# Designing a minibinder for a ribonuclease P protein

The surface in question is a stretch of β-sheet and neighbouring helices, rich in arginine and dotted with hydrophobic side chains. It belongs to the protein component of ribonuclease P from Verrucomicrobiota. The binder is a 94-residue miniprotein. Every structure here, and every gain, loss or tie, is computed rather than measured.

Target sequence: MRFGKINRLRLAKDFELVKADSTKADCSAFVFYLRPAPERGFSRLAVVTGRRIGCAVERNRARRIIREIFRKTAPEFETACDIIVFMRRGWEKFDFRALEAKFAKAARRALSQKRDAKI

Starting binder: QEEIAEIAQEIEELFEKIEEEEEKESEASEDKLLELFDKLMELLEALLRALKRSGRSTVSASSSGGSLTVTITDDGDLIVKYGDWDFLYLPAPQ

The predicted pose of the binder on its target:
């Protein structure tokens, strides 16, 4: 019987293992995934918070912060895209501007890589 | 009503596919996972529209693979819970 959850996405544990095994990217507050969606004409966001991130109030705050960053940053994207953010424990030590910079940098890098891969 | 249940069932089945793909732990699985999450976003938008048409703000579904709860927040976003997943989905601007 499957217990209804994704082993790799048990966020605190799996992200800690990925973090330990990878070259250190400045994503300590969250993990960022992006897919270009140029035909759709608008961007979408999912913010994932596991129960181990914090209590409900802290998880709500994390989601609201990333939501606000997305709404400020998405109009500047060169193409519409879908974004998934997986929050990590320790995200709260970064202020809004730091999280915004990380988000924008991750988006810029991801869009450049996807464009190159299509060539 | 039946539309909402059907969409919720499709979402639950998609989560099961996401869980299966996550277990592979490969680089190719990451691209496939992003594709699966894209499909999830489409279903969530369809569910949101169906919930609004029927005047509902929540739906729950249970199966052998897990339980799903989707709730429309006061801001018009979706809070999605399935197993250990707990996330916010921002639908397209209206």
């Amino acid at each position: 019987m499957r217990f209804g959850k994704i082993n790799r996405l048990r966020l605190a544990k799996d992200f800690e293992l990925v973090k330990a095994d990878s070259t250190k990217a400045d994503c300590s507050a969250f993990v960022f995934y992006l897919r270009p969606a140029p035909e759709r004409g608008f961007s979408r966001l999912a913010v994932v918070t596991g129960r181990r991130i914090g209590c409900a109030v802290e998880r709500n705050r994390a989601r609201r912060i990333i939501r606000e960053i997305f709404r400020k940053t998405a109009p500047e994207f060169e193409t519409a895209c879908d974004i998934i953010v997986f929050m990590r424990r320790g995200w709260e030590k970064f202020d809004f501007r730091a999280l915004e910079a990380k988000f924008a940098k991750a988006a810029r890098r991801a869009l450049s890589q996807k464009r190159d891969a299509k060539i | 009503q039946e539309e909402i249940a059907e969409i919720a069932q499709e979402i639950e089945e998609l989560f099961e596919k996401i869980e299966e793909e996550e277990e592979k732990e490969s680089e190719a699985s990451e691209d496939k996972l992003l594709e699966l999450f894209d499909k999830l976003m489409e279903l969530l938008e369809a569910l949101l529209r169906a919930l609004k048409r029927s005047g509902r703000s929540t739906v729950s579904a249970s199966s052998s693979g897990g339980s799903l709860t989707v709730t429309i927040t006061d801001d018009g976003d979706l809070i999605v819970k399935y197993g250990d997943w707990d996330f916010l989905y921002l639908p397209a601007p209206q």

Each variant is made from the best binder so far, the working design, and compared with it. All changes are in the binder.

## Leu90Glu

Leu90 lies on the binder's fourth strand. The starting design has no reliable placement on the target, so its contacts are unknown. Is Leu90Glu predicted to be a stronger binder?

Result: No, a weaker one. The placement stays uncertain, leaving no contacts to explain the loss.

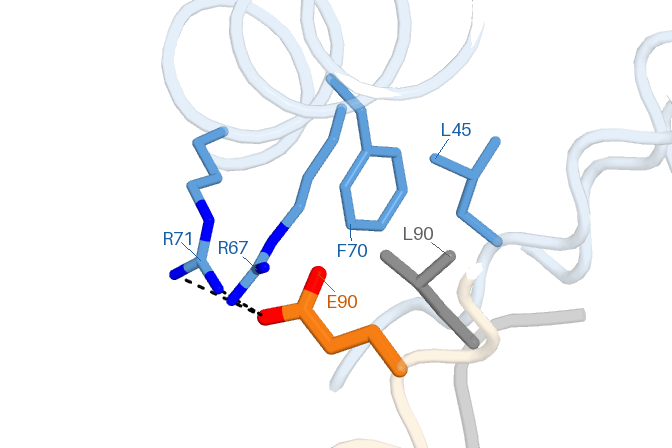
Leu90Glu near target Leu45, Arg67 and Phe70, with the old side chain gray, the new one orange and target residues blue. Dashes in these pictures mark polar contacts in a single prediction; only those that persist from model to model count as bonds in the text.

## Met41Asn

Met41, on the second helix, likewise has no known partners. Say whether Met41Asn raises predicted binding.

Result: It doesn't; it lowers it. This variant cannot be placed reliably either, though losing a hydrophobic side chain may be the cost.

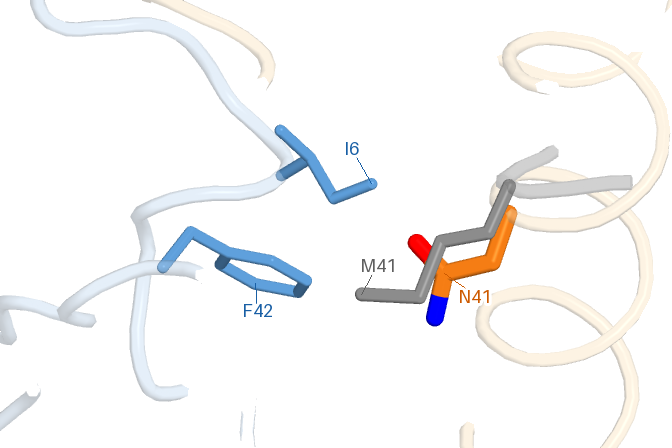
Met41Asn with target Ile6 and Phe42.

## Leu90Val

Leu90, its contacts still unknown, becomes a shorter, branched residue. Is it correct that this variant is predicted to outperform the working design?

Result: Correct, and it becomes the working design. A credible complex appears, with Val90 pairing its backbone with target Leu45 and nestling against target Leu45, Arg67 and Phe70. Valine's compactness and preference for strands probably help the two sheets join.

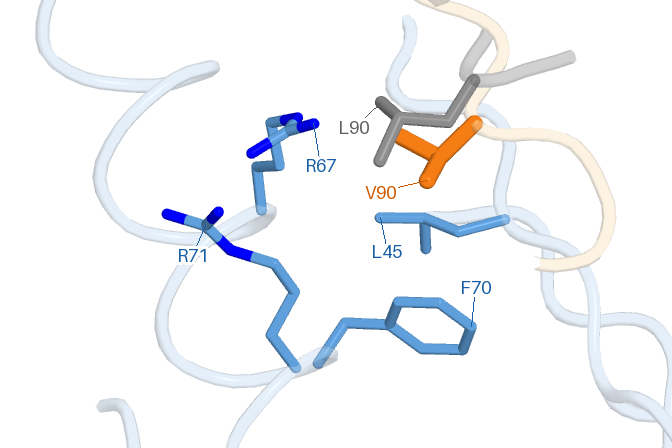
Leu90Val with target Leu45, Arg67 and Phe70.

## Val90Phe

Val90 holds the contacts just described. If Val90Phe were the only difference, would predicted binding remain the same?

Result: No, it would fall sharply. The binder loses its defined position, perhaps because the ring crowds the paired strands.

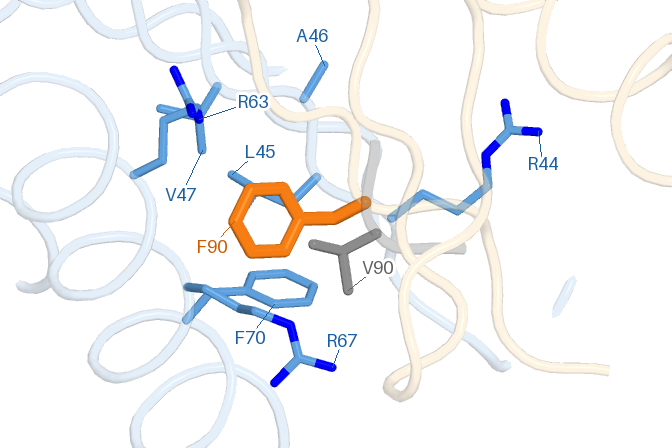
Val90Phe with target Leu45, Arg67 and Phe70.

## Leu33Phe, Glu45Lys and Asp86Leu

On the second helix, Leu33 has no lasting contact and Glu45 grazes target Arg44. On the fourth strand, Asp86 hydrogen-bonds to target Thr49 and forms salt bridges with target Arg59 and Arg63. What are these changes likely to do to binding?

Result: They are predicted to diminish it greatly, and the placement becomes unreliable. Removing acids beside arginines is a plausible cause, but no single change can be blamed.

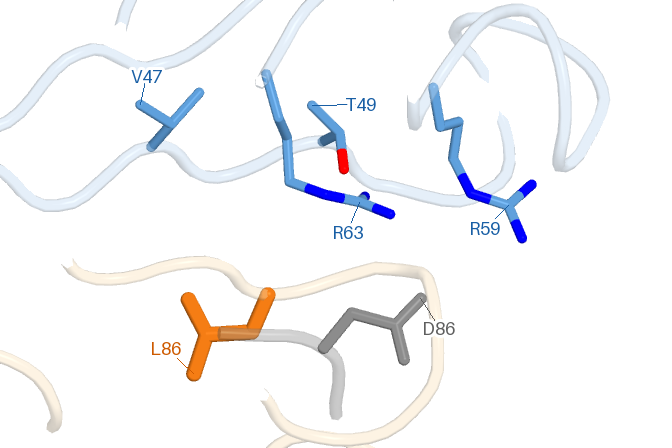
Asp86Leu with target Thr49, Arg59 and Arg63.

## Glu45Tyr

Glu45 only brushes target Arg44. How does Glu45Tyr fare against the working design?

Result: About equally in predicted binding, so it is not kept. Tyr45 rests on target Phe42, and binder Pro93 reaches target Phe70 and Ala74. Extra contacts evidently need not bring a gain.

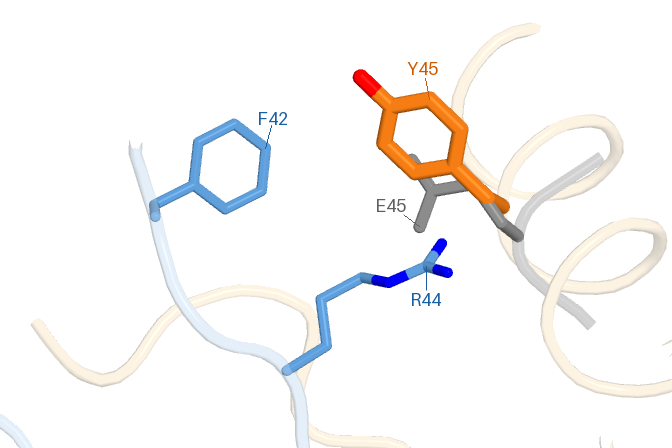
Glu45Tyr with target Phe42 and Arg44.

## Val90Ile

Val90, against target Leu45, Arg67 and Phe70, grows by one carbon. Is Val90Ile predicted to bind more strongly?

Result: No, more weakly. Ile90 keeps the same partners and backbone pairing, but the binder shifts. Branching alone seems insufficient, and even a little added bulk may be awkward here.

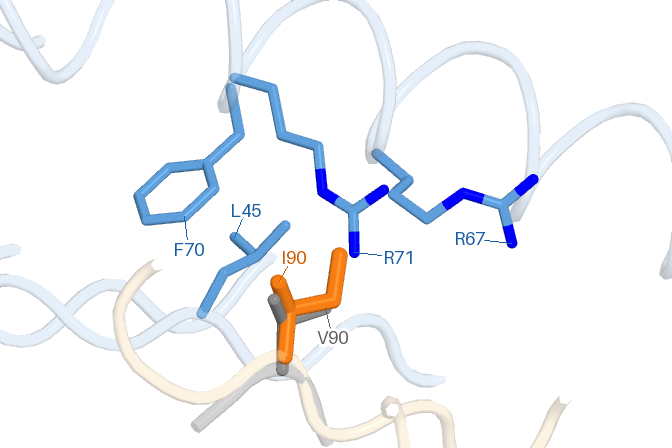
Val90Ile with target Leu45, Arg67 and Phe70.

## Met41Glu, Asp75Glu and Tyr89Phe

Met41 lies against target Arg44, Ala46, Asp82 and Ile84. Asp75, in a loop, forms a salt bridge with target Arg67. Tyr89, on the fourth strand, touches and hydrogen-bonds to target Arg44. Say whether these changes raise predicted binding.

Result: They lower it greatly, and no dependable complex remains. Glu41 would put a charge on a partly hydrophobic patch near target Asp82, a plausible penalty that this variant does not isolate.

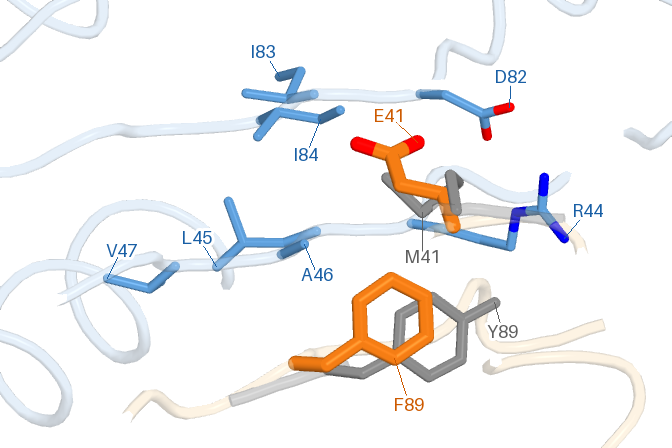
Met41Glu and Tyr89Phe with target Arg44, Ala46, Asp82 and Ile84.

## Glu19Ser and Glu22Arg

Neither of these first-helix glutamates touches the target consistently. Is it correct that this variant is predicted to outperform the working design?

Result: Incorrect; it is on par and is set aside. The new residues make no lasting contacts either. The binder shifts, its Glu42 gaining a salt bridge with target Arg44 while its Asp84 loses one with target Arg51, possibly an even trade.

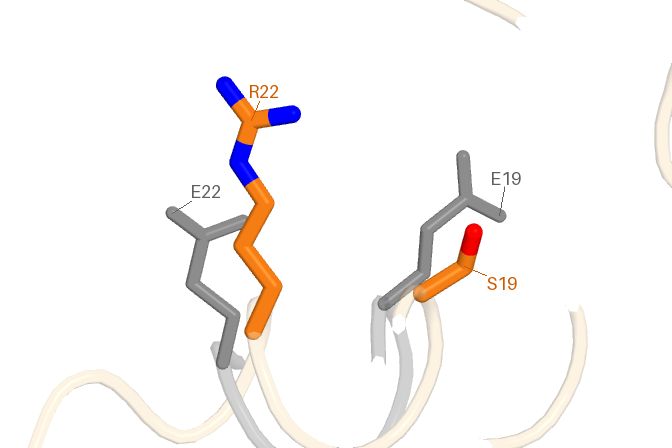
Glu19Ser and Glu22Arg, with no target residue close enough to draw.

## Asp86Tyr

Asp86 pairs with target Thr49 and attracts target Arg59 and Arg63. With Asp86Tyr as the only difference, would predicted binding stay the same?

Result: No, it would drop steeply, and the binder has no settled position. A bulky, neutral ring cannot replace the salt bridges, which suggests that Asp86Leu also contributed to the earlier loss.

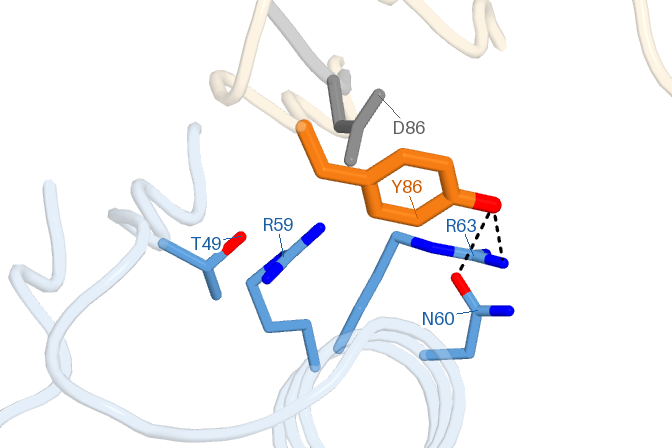
Asp86Tyr with target Thr49, Arg59 and Arg63.

## Tyr89Phe

Tyr89 leans on target Arg44 and hydrogen-bonds to it. What is removing its hydroxyl likely to do to binding?

Result: It is predicted to enhance it greatly, giving a new working design. Phe89 still lies against target Arg44, which now forms a salt bridge with binder Glu42. Elsewhere, binder Asp84 touches target Met1, and some contacts lapse, including binder Asp75's salt bridge. Losing the hydroxyl may free the arginine for a charged partner. The earlier loss in a variant containing Phe89 therefore probably came from Met41Glu, Asp75Glu or both.

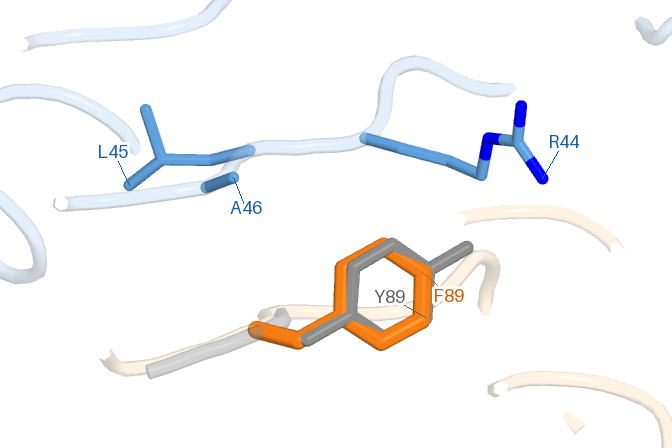
Tyr89Phe with target Arg44, Leu45 and Ala46.

## Asp38Phe, Glu42Asp and Ala92Asn

On the second helix, Asp38 forms a salt bridge with target Arg35 but sits near the like-charged target Asp82, while Glu42 pairs with target Arg40 and Arg44. Ala92, in the tail, skims the target from Arg40 to Arg44. How does this variant fare?

Result: It fares better in the prediction, and all three changes carry forward. Phe38 covers target Arg35, Asp82 and Ile84, Asp42 keeps the bridge to target Arg44, and Asn92 meets target Phe42. Replacing charge repulsion with packing may help, though the credit cannot be divided.

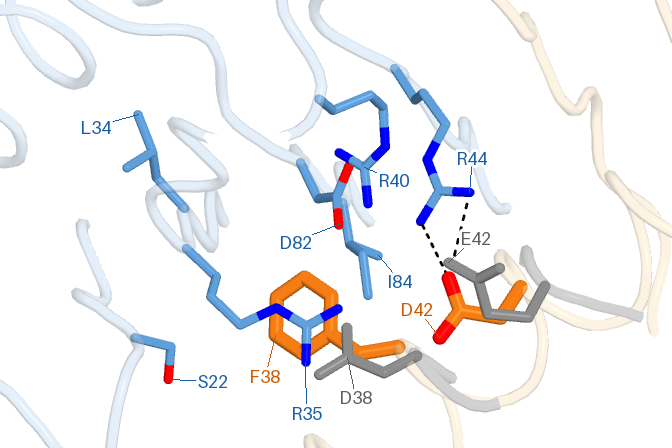
Asp38Phe and Glu42Asp with target Arg35, Arg40, Arg44, Asp82 and Ile84.

## Glu22Ala and Glu45Asp

Glu22 has no persistent partner, while Glu45 now forms a salt bridge with target Arg44. Is this variant a stronger predicted binder?

Result: No, it is about as good, and the working design stays. Ala22 makes no lasting contact and Asp45 preserves the bridge, so either acid seems to serve.

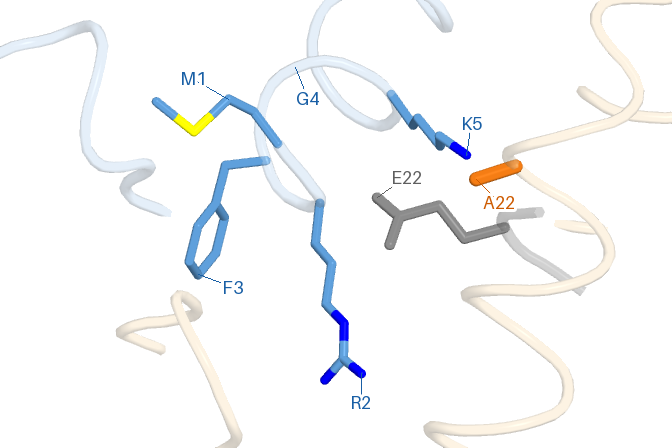
Glu22Ala with target Arg2, Phe3 and Lys5.

## Lys17Arg and Phe87Ile

Lys17, on the first helix, has no regular contact with the target. Phe87, on the fourth strand, rests on target Val48. Say whether these changes raise predicted binding.

Result: They do, and both join the working design. Ile87 still meets target Val48, and Arg17 has no steady partner. The backbones of binder Glu22 and Lys24 now hydrogen-bond to target Lys5. A smaller, strand-favoring residue may seat the binder better, but neither change is tested alone.

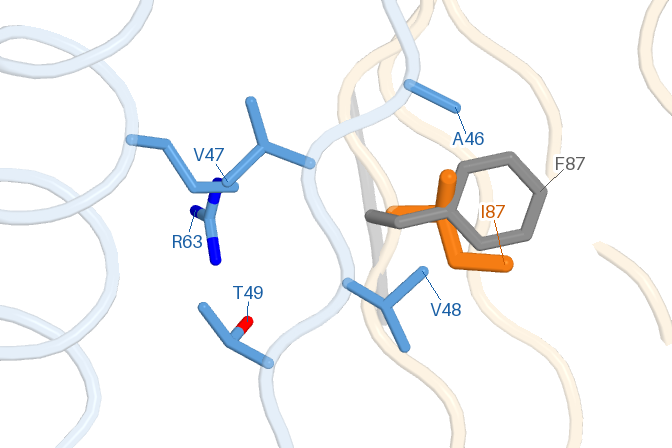
Phe87Ile with target Ala46, Val47 and Val48.

## Ser29Thr, Phe37Trp and Val90Phe

On the second helix, Ser29 grazes target Lys5 and Phe37 touches target Ile6 and Phe86. Val90 still sits against target Leu45, Arg67 and Phe70. Is it correct to expect this variant to outperform the working design?

Result: Incorrect; it is predicted to underperform. Thr29 makes no lasting contact, Trp37 trades target Ile6 for Val48, and the backbone bonds to target Lys5 disappear. Phe90 keeps valine's contacts this time, so the ring can be accommodated. Its earlier showing makes it a suspect, but the other changes may contribute.

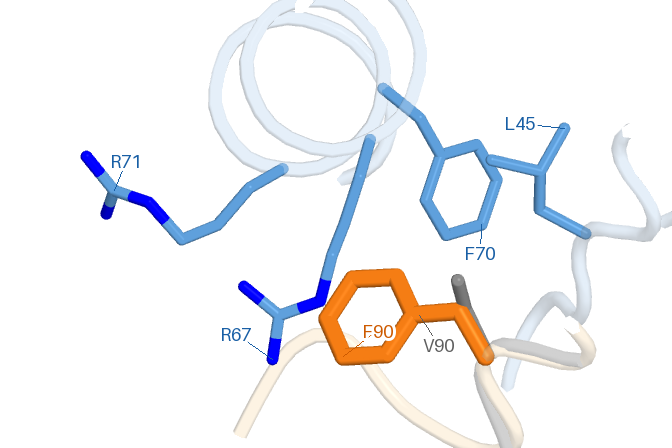
Val90Phe with target Leu45, Arg67 and Phe70.

## Lys24Glu and Leu34Val

Lys24, in a loop, hydrogen-bonds through its backbone to target Lys5. Leu34, on the second helix, touches target Tyr33. Would predicted binding remain the same with these changes?

Result: Yes, roughly, and they are not adopted. Glu24 only skims target Lys5, while Val34 keeps its partner. New contacts, from binder Phe38 to target Tyr33 and binder Asp77 to target Arg67, may offset the lost bond.

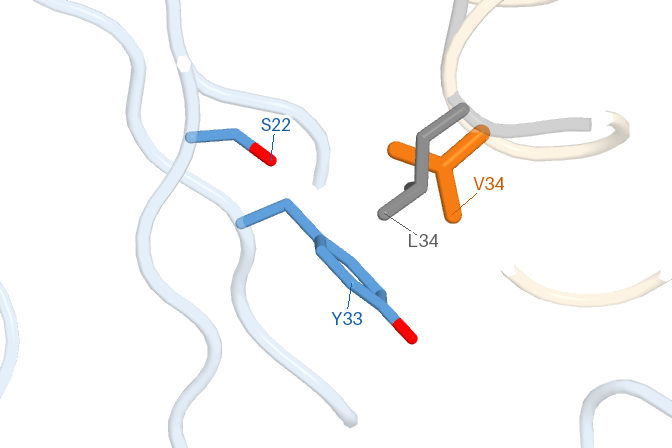
Leu34Val with target Ser22 and Tyr33.

## What this target wants

The best design carries Lys17Arg, Asp38Phe, Glu42Asp, Phe87Ile, Tyr89Phe, Leu90Val and Ala92Asn. Its predicted binding is far better than the starting design's, and its interface is confidently modelled.

Final binder: QEEIAEIAQEIEELFERIEEEEEKESEASEDKLLELFFKLMDLLEALLRALKRSGRSTVSASSSGGSLTVTITDDGDLIVKYGDWDILFVPNPQ

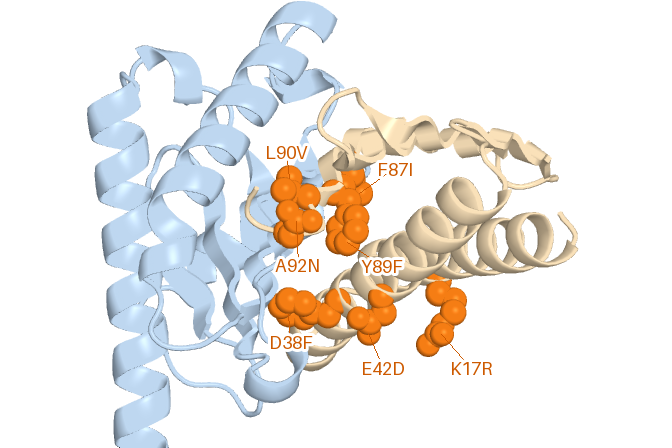
The final complex, with the target pale blue, the binder pale orange and side chains that differ from the start as orange spheres.

The predictions favor a binder strand that extends the target's sheet, with binder residues 86, 88 and 90 pairing with target Thr49, Val47 and Leu45. The best-supported choices along it are aspartate at 86, facing target Arg59 and Arg63, phenylalanine at 89, against target Arg44, and compact valine at 90.

The second helix adds hydrophobic cover through Phe37, Phe38 and Met41, with acids at 42 and 45 beside target Arg44, although position 45 also tolerates tyrosine. Phe38 and the strand's Ile87 have support only as parts of combined changes.

The predictions argue against replacing the acid at 86 with a bulky neutral residue, restoring the hydroxyl at 89, putting a charge or anything larger than valine at 90, or making position 41 polar.